Fitting a nanobody to a YtkA-like protein

A binder at this site must cover a surface of mixed chemistry. The target, a YtkA-like protein from Alphaproteobacteria, offers loops bearing charged and polar groups beside strands bearing hydrophobic side chains and accessible backbone. Covering nonpolar surface releases water favorably, but covering a polar group costs energy unless the binder supplies a partner for it.

Target sequence: MIRCAVWFLIWSSAAFACDVTGQRVNSEVQNAPEVYLSVDEIPLAQPFSLLVSVCSETAVGQMRVDAIMPAHQHGMNYTPKVTALDGRTFRVDDMLFHMPGLWELQVDVDINDQSIFYTSKIALK

Starting nanobody (VHH) sequence: EVQLVESGGGLVQTGDSLRLSCAASGSVSSIASMAWFRQAPGKQRELVARVFGDGSTKYADFAKVRFTISRDTAKQTVYLQMSSLRPEDTAVYYCAVTQNIKNYWGQGTQVTVSS

The predicted pose of the binder on its target:
Amino acid sequence: MIRCAVWFLIWSSAAFACDVTGQRVNSEVQNAPEVYLSVDEIPLAQPFSLLVSVCSETAVGQMRVDAIMPAHQHGMNYTPKVTALDGRTFRVDDMLFHMPGLWELQVDVDINDQSIFYTSKIALK
Amino acid sequence: EVQLVESGGGLVQTGDSLRLSCAASGSVSSIASMAWFRQAPGKQRELVARVFGDGSTKYADFAKVRFTISRDTAKQTVYLQMSSLRPEDTAVYYCAVTQNIKNYWGQGTQVTVSS
Repeated sequence: MIRCAVWFLIWSSAAFACDVTGQRVNSEVQNAPEVYLSVDEIPLAQPFSLLVSVCSETAVGQMRVDAIMPAHQHGMNYTPKVTALDGRTFRVDDMLFHMPGLWELQVDVDINDQSIFYTSKIALK
Repeated sequence: EVQLVESGGGLVQTGDSLRLSCAASGSVSSIASMAWFRQAPGKQRELVARVFGDGSTKYADFAKVRFTISRDTAKQTVYLQMSSLRPEDTAVYYCAVTQNIKNYWGQGTQVTVSS
């Protein structure tokens, strides 16, 4: 009996479960790896840290993070610091949302020699 | 803050069905996802199922056939329908809610499946 043939039946890499909490972010790239965001708190006009988890079977390269307020054409005045914690999880320090309102968080990450762009809307009161 | 109250756990026999509920209250606005995780003694917590704001779902492999996650948006409540329960399903089941990228956790409800 060939147990390897049974493993073939899992085409979607569904055995590769991404057991993370967080908010799934969107990409226009078809079949892009899932990316999840989480925070402890988002204080108004104070620095905070963000966790970003990339659910990819392949190694993840550099990550760039930014945020803008689409209604005000405003962004953060500096680049947050991104630190890889392991092969899939990154800590983003020095995030700062200086105004209440709708923010668009932007994550650009290198996977398989491609840059994949993800966005998420975040409401800050 | 968001508060989560799980219910529906208990002691059941192999082959039984059980429905877990988790109601979200407090500062609820636009929930990004609601999920069930479980943790058996001596094991790491693992995802069981998740439902996203657009209604799409994700299941762990062990849950795909036997469990169904659903959400009542009006009640801000997530359910886990568990069928054909086995002793290996014995665990504390936790509700998790993600809103505005912040995660909230319930206290957990015990499910015990006897032979």

Residues are numbered sequentially along each chain, not by an antibody scheme. Nothing here is measured in a laboratory: the structures are computed, and each effect is judged from the modelled interface.

In the starting model, the binder's CDR2 faces target R24, E34 and Y36, while its framework meets target D19 and T21. In CDR3, binder I101 lies among target Q23, L37, V39, I42 and I122 and hydrogen bonds to the V39 backbone. Each step makes one replacement in the running best, which is initially the starting design.

Step 1. R50K shortens a basic CDR2 residue that hydrogen bonds to target Y36 and the backbone of target V20. Predicted affinity is essentially unchanged, and R50 stays. Lysine keeps the backbone bond but gives up the one to Y36, which suggests that the latter contributes little.

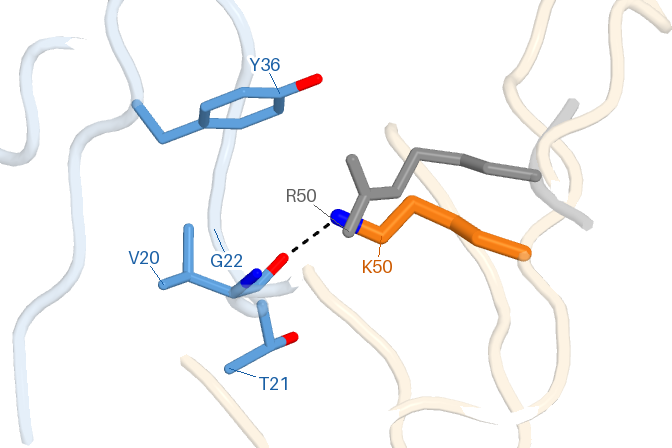
R50K is shown near target V20, T21, G22 and Y36, with the old side chain gray, the new one orange and target residues blue. Only one of the repeated predictions is pictured each time, with dashes for its possible hydrogen bonds; only those that persist from model to model count as bonds in the text.

Step 2. A32V enlarges a CDR1 alanine that rests against target Q23. The result is a large predicted loss, so alanine is retained. The variant cannot be placed reliably on the target. A plausible reason is that the space beside Q23 admits a methyl group but not a branched side chain.

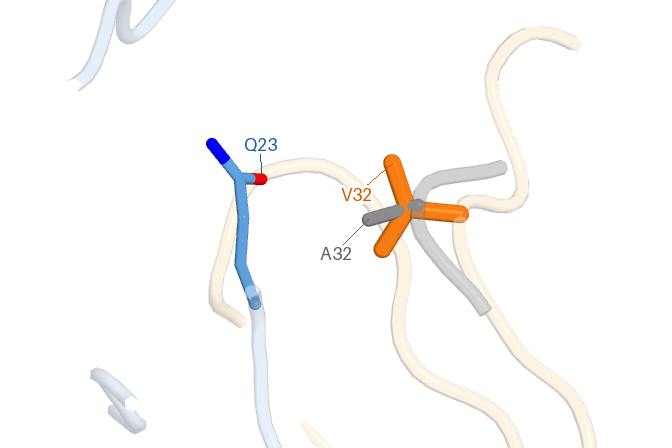
A32V is shown beside target Q23.

Step 3. D54W puts tryptophan in place of the CDR2 aspartate that forms a salt bridge with target R24. This is predicted to be highly damaging and is discarded. No dependable binding arrangement emerges. The indole removes a countercharge and adds considerable bulk, and either could be responsible.

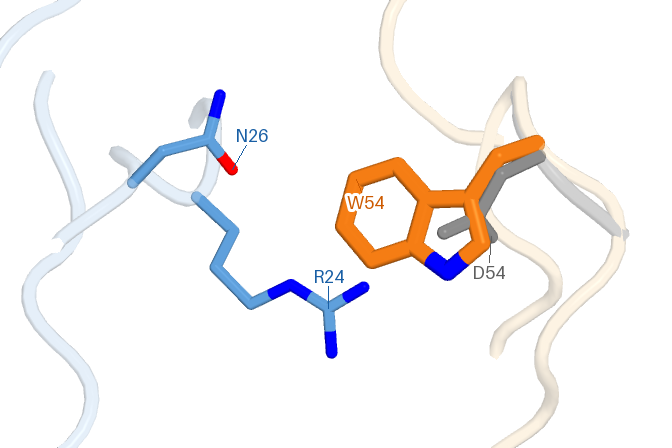
D54W is overlaid on the earlier design's pose, with target R24 and N26.

Step 4. N100G removes a CDR3 side chain at a position that hydrogen bonds to the backbone of target A123. Predicted affinity is much lower, and N100 remains. The modelled placement becomes uncertain. Glycine has no amide side chain to offer the target strand, and it may also loosen the loop next to binder I101.

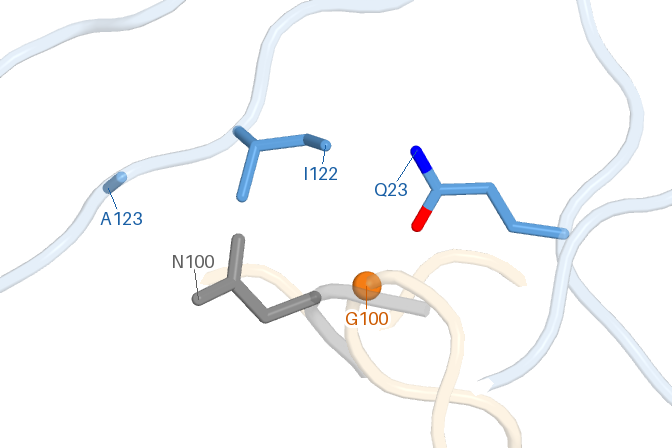
N100G is overlaid on the earlier design's pose, with target Q23, I122 and A123.

Step 5. S56G removes the CDR2 hydroxyl that hydrogen bonds to target R24. The replacement is predicted to be tolerated, without benefit, and is not adopted. Glycine makes no persistent contact with the target. The serine bond seems dispensable, perhaps because binder D54 and F52 already engage the same arginine.

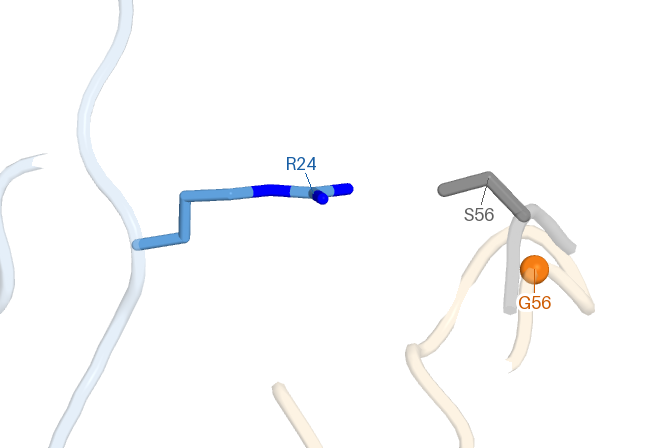
S56G is shown beside target R24.

Step 6. F52R substitutes arginine for the CDR2 phenylalanine lying against target R24 and Y36. It is expected to hurt badly, and the running best stands. With no trustworthy model of the complex, the reason must be inferred: a positive charge now occupies a nonpolar position next to the target's own arginine, where repulsion is likely.

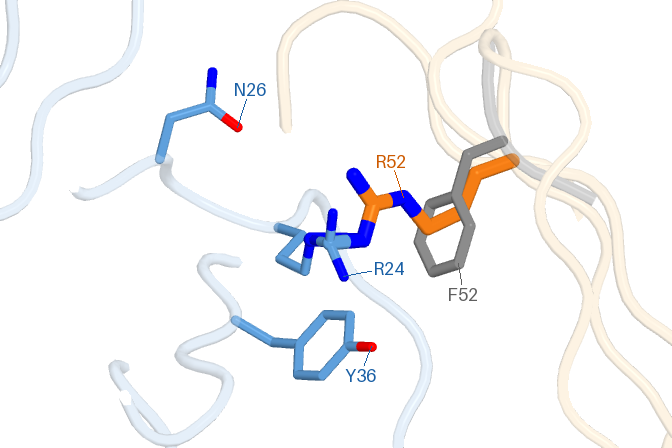
F52R is shown with target R24, N26 and Y36.

Step 7. Q99G strips the side chain from a CDR3 glutamine that only grazes target Q23. A large predicted loss follows, so Q99 is kept. The variant finds no convincing position on the target. So faint a contact does not explain the result, but glycine could make the loop too flexible to present its neighbors properly.

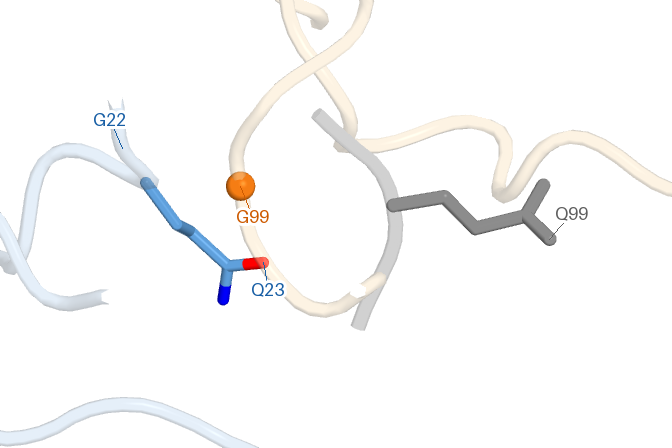
Q99G is overlaid on the earlier design's pose, with target G22 and Q23.

Step 8. N103T alters a CDR3 asparagine that lies against target T21 and hydrogen bonds to both T21 and the backbone of G22. Predicted affinity is higher, and this variant becomes the running best. Threonine makes only light contact with target T21, G22 and V39, so the contacts do not account for the gain. One possibility is that this β-branched residue favors an extended backbone suited to the neighboring target strand.

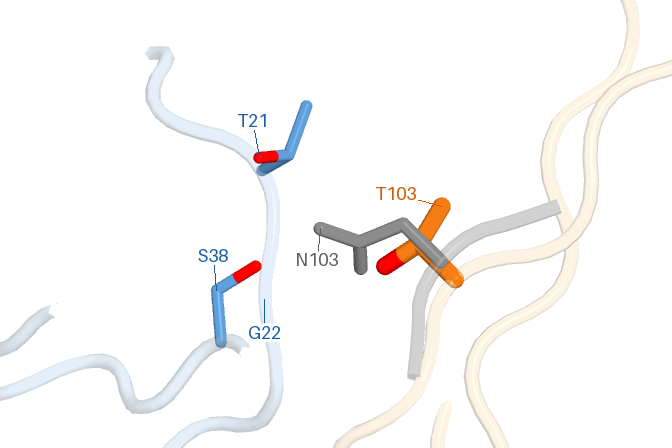
N103T is shown with target T21, G22 and S38.

Step 9. R50M removes the charge from the CDR2 arginine, which in the running best hydrogen bonds to the backbone of target V20. It is predicted to boost binding greatly and is carried forward with N103T. Methionine just brushes target V20 and Y36. Binder L47 shifts from target D19 to V20, while binder K102 loses a bond to the target D40 backbone and binder W105 leaves target T21. Since lysine brought no gain here, the likely benefit is that a charge no longer has to shed water beside a largely nonpolar patch.

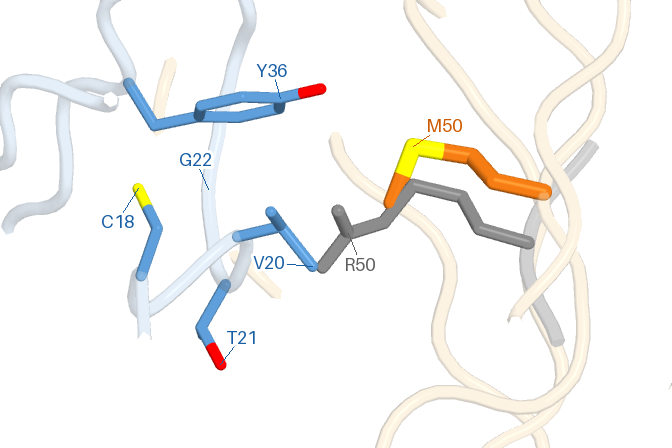
R50M is shown with target C18, V20, T21, G22 and Y36.

Step 10. N100E places a longer, acidic side chain where the CDR3 asparagine contacts target A123 and bonds to its backbone. This is predicted to diminish binding sharply and is rejected. E100 bonds to target Q23 through its own backbone, but the A123 bond disappears, as do binder I101's bond to Q23 and binder K102's salt bridge with target E41. New contacts by binder S33 and F37 do not compensate. Glutamate, like glycine, lacks a side-chain hydrogen bond donor, which may be what A123 needs.

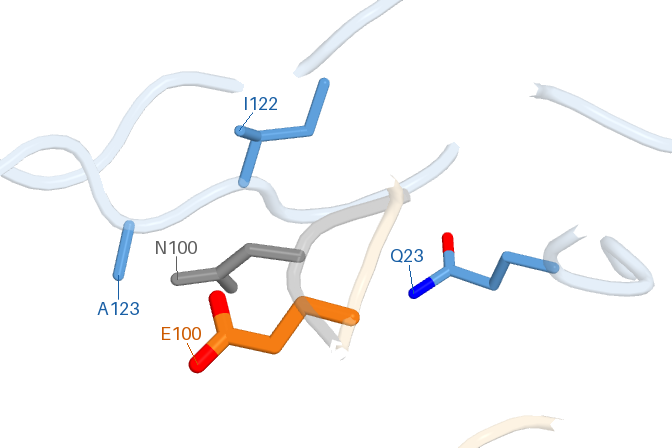
N100E is shown with target Q23, I122 and A123.

Step 11. K58T shortens and neutralizes the CDR2 lysine that forms a salt bridge with target E34. Predicted affinity is far lower, so lysine stays. The binder's placement is no longer dependable. Threonine probably lacks the reach or the charge to engage this part of the target.

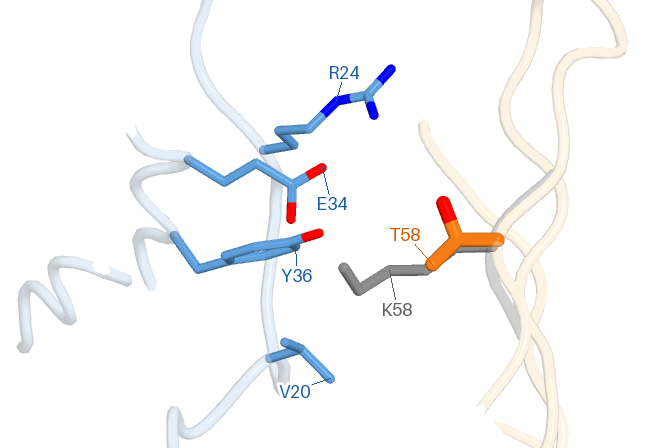
K58T is overlaid on the earlier design's pose, with target V20, R24, E34 and Y36.

Step 12. K102I puts a hydrophobic residue in place of the CDR3 lysine that pairs with target E41. The replacement is predicted to be advantageous and joins N103T and R50M in the running best. Isoleucine lies against target V39, E41 and I42. Elsewhere, binder S33 bonds to the target G22 backbone and binder F37 meets target T21, although binder L47 leaves target V20 and binder E46 approaches the like-charged target D19. Extending the nonpolar cluster around binder I101 is probably worth more than the lost ion pair, which must compete with water.

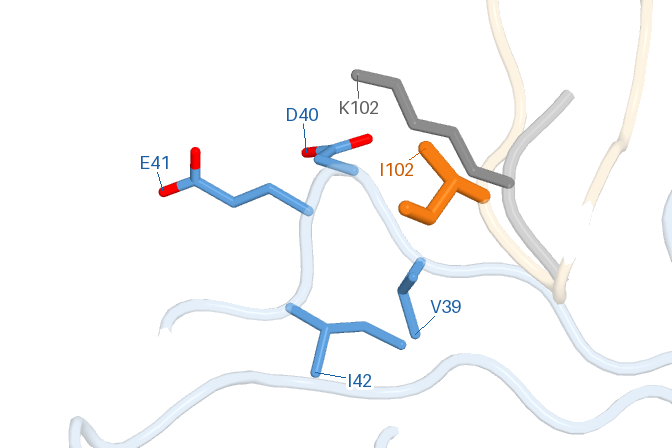
K102I is shown with target V39, D40, E41 and I42.

Step 13. K58R exchanges the CDR2 lysine paired with target E34 for another basic residue. Predicted affinity holds about level, and K58 remains. Arginine gives up the salt bridge, instead resting on target C18 and bonding to its backbone. Taken with K58T, this suggests that a long, basic side chain matters more than the particular partner it finds.

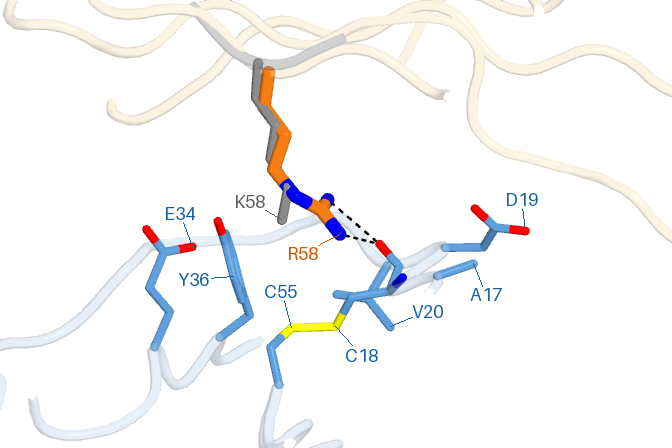
K58R is shown with target C18, D19, V20, E34, Y36 and C55.

Step 14. F52V shrinks the CDR2 aromatic residue that covers target R24 and Y36. This is predicted to be tolerated but offers no advantage, so phenylalanine is kept. Valine still touches R24, and binder M50 takes up contact with Y36. The ring therefore seems optional in this background, and the predicted loss with F52R more likely reflects arginine's charge or length.

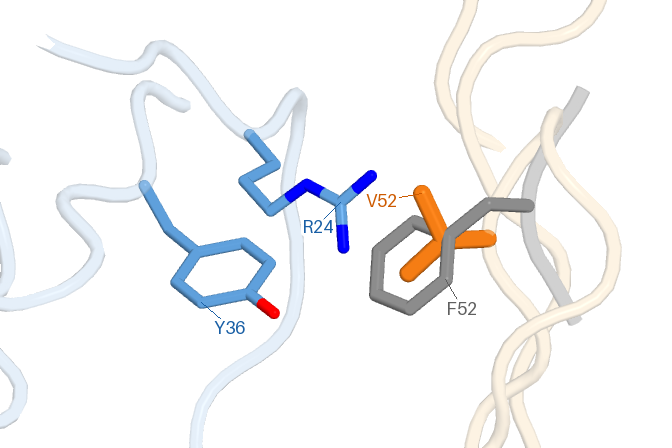
F52V is shown with target R24 and Y36.

Step 15. S56I introduces a branched hydrocarbon where the CDR2 serine bonds to target R24. It is expected to hurt and is set aside. Isoleucine forms no lasting contact with the target. Glycine also lost the bond, without a predicted penalty, so the cause is more likely an unpartnered hydrophobic group or strain in the CDR2 turn.

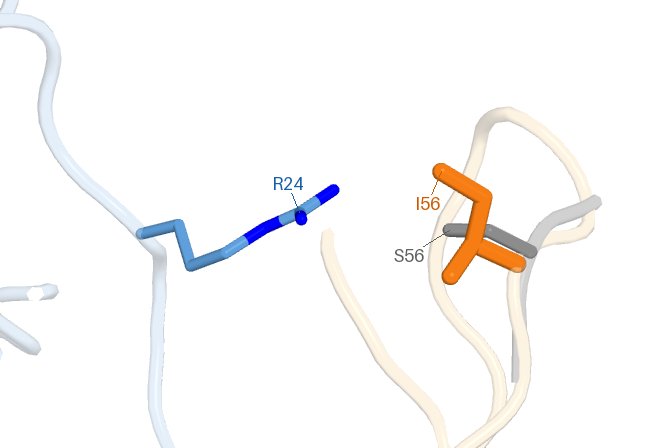
S56I is shown beside target R24.

Step 16. I102P substitutes proline for the CDR3 isoleucine lying against target V39, E41 and I42. The predicted loss is severe, and I102 is retained. No reliable complex is obtained. Proline restricts the backbone and lacks an amide hydrogen, so it probably distorts the segment that pairs with the target strand at V39.

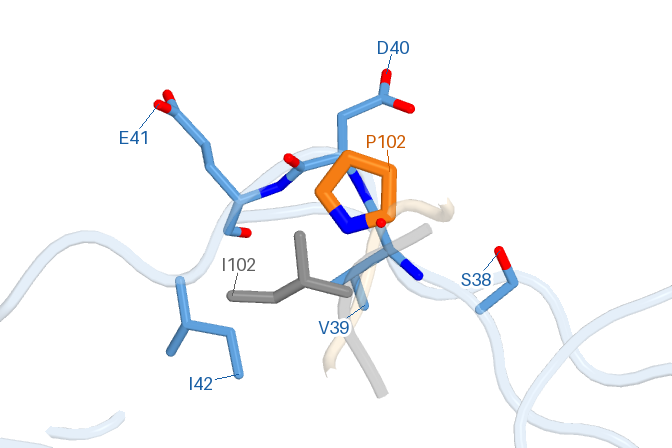
I102P is overlaid on the earlier design's pose, with target S38, V39, D40, E41 and I42.

Step 17. N100Y installs an aromatic ring at the CDR3 asparagine, which now bonds to the target A123 backbone and, through its own backbone, to target Q23. Predicted affinity is much lower, and asparagine stays. Tyrosine preserves the Q23 bond but loses the one to A123. Together with glycine and glutamate, this points to a need for a short amide that can meet the target backbone at the proper distance.

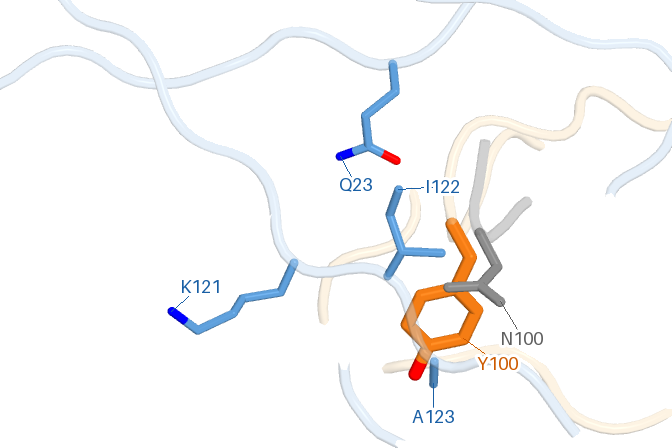
N100Y is shown with target Q23, K121, I122 and A123.

Step 18. S33R lengthens and charges a CDR1 serine that bonds to the backbone of target G22. It is predicted to be very damaging and is not kept. Arginine bonds to the backbone of target V20, T21 and G22, while binder L47 and M50 shift from target D19 and T21, respectively, onto V20. The added bonds do not explain a loss. A likely cause is crowding, or the return of a positive charge to the region from which R50M removed one.

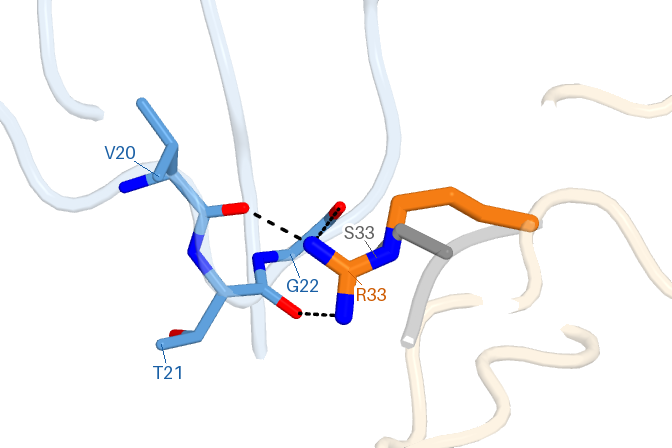
S33R is shown with target V20, T21 and G22.

The best design overall is that of step 12, R50M+K102I+N103T. Its interface is modelled with confidence, and its predicted affinity is much higher than that of the starting nanobody.

Final sequence: EVQLVESGGGLVQTGDSLRLSCAASGSVSSIASMAWFRQAPGKQRELVAMVFGDGSTKYADFAKVRFTISRDTAKQTVYLQMSSLRPEDTAVYYCAVTQNIITYWGQGTQVTVSS

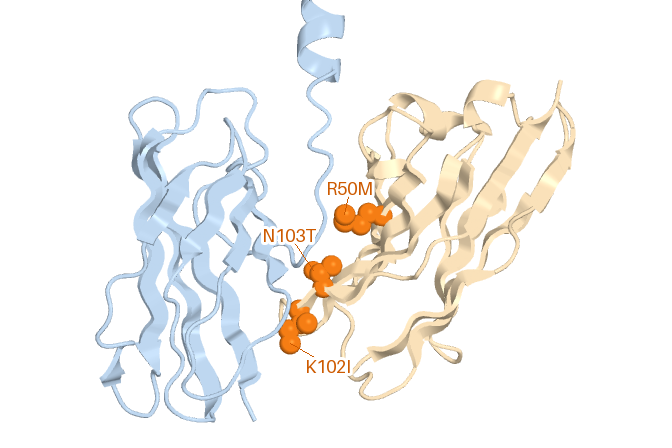
The whole final complex is shown with the target pale blue, the binder pale orange and the side chains that differ from the start as orange spheres.

The predictions favor a CDR3 that runs alongside the target strand at S38 and V39. Binder I101, which was never varied, and I102 cover the hydrophobic patch around target V39 and I42. In the final model, binder T103 bonds to target S38 and pairs with the V39 backbone. Asparagine is preferred at binder position 100, facing target A123, and glutamine over glycine at 99. Glycine at 99 or 100 and proline at 102 are best avoided.

Along the target loop from V20 to Q23, the predictions favor small residues at binder positions 32 and 33 and uncharged methionine at 50. Around target R24, they favor aspartate at binder position 54, a nonpolar residue rather than arginine at 52, and serine or glycine rather than isoleucine at 56. Binder position 58 does best with a long, basic side chain that reaches target E34 or C18. Charge is thus favored selectively: it is worth keeping at 54 and 58, while at 50 and 102 nonpolar side chains are predicted to bind better even at the cost of polar bonds.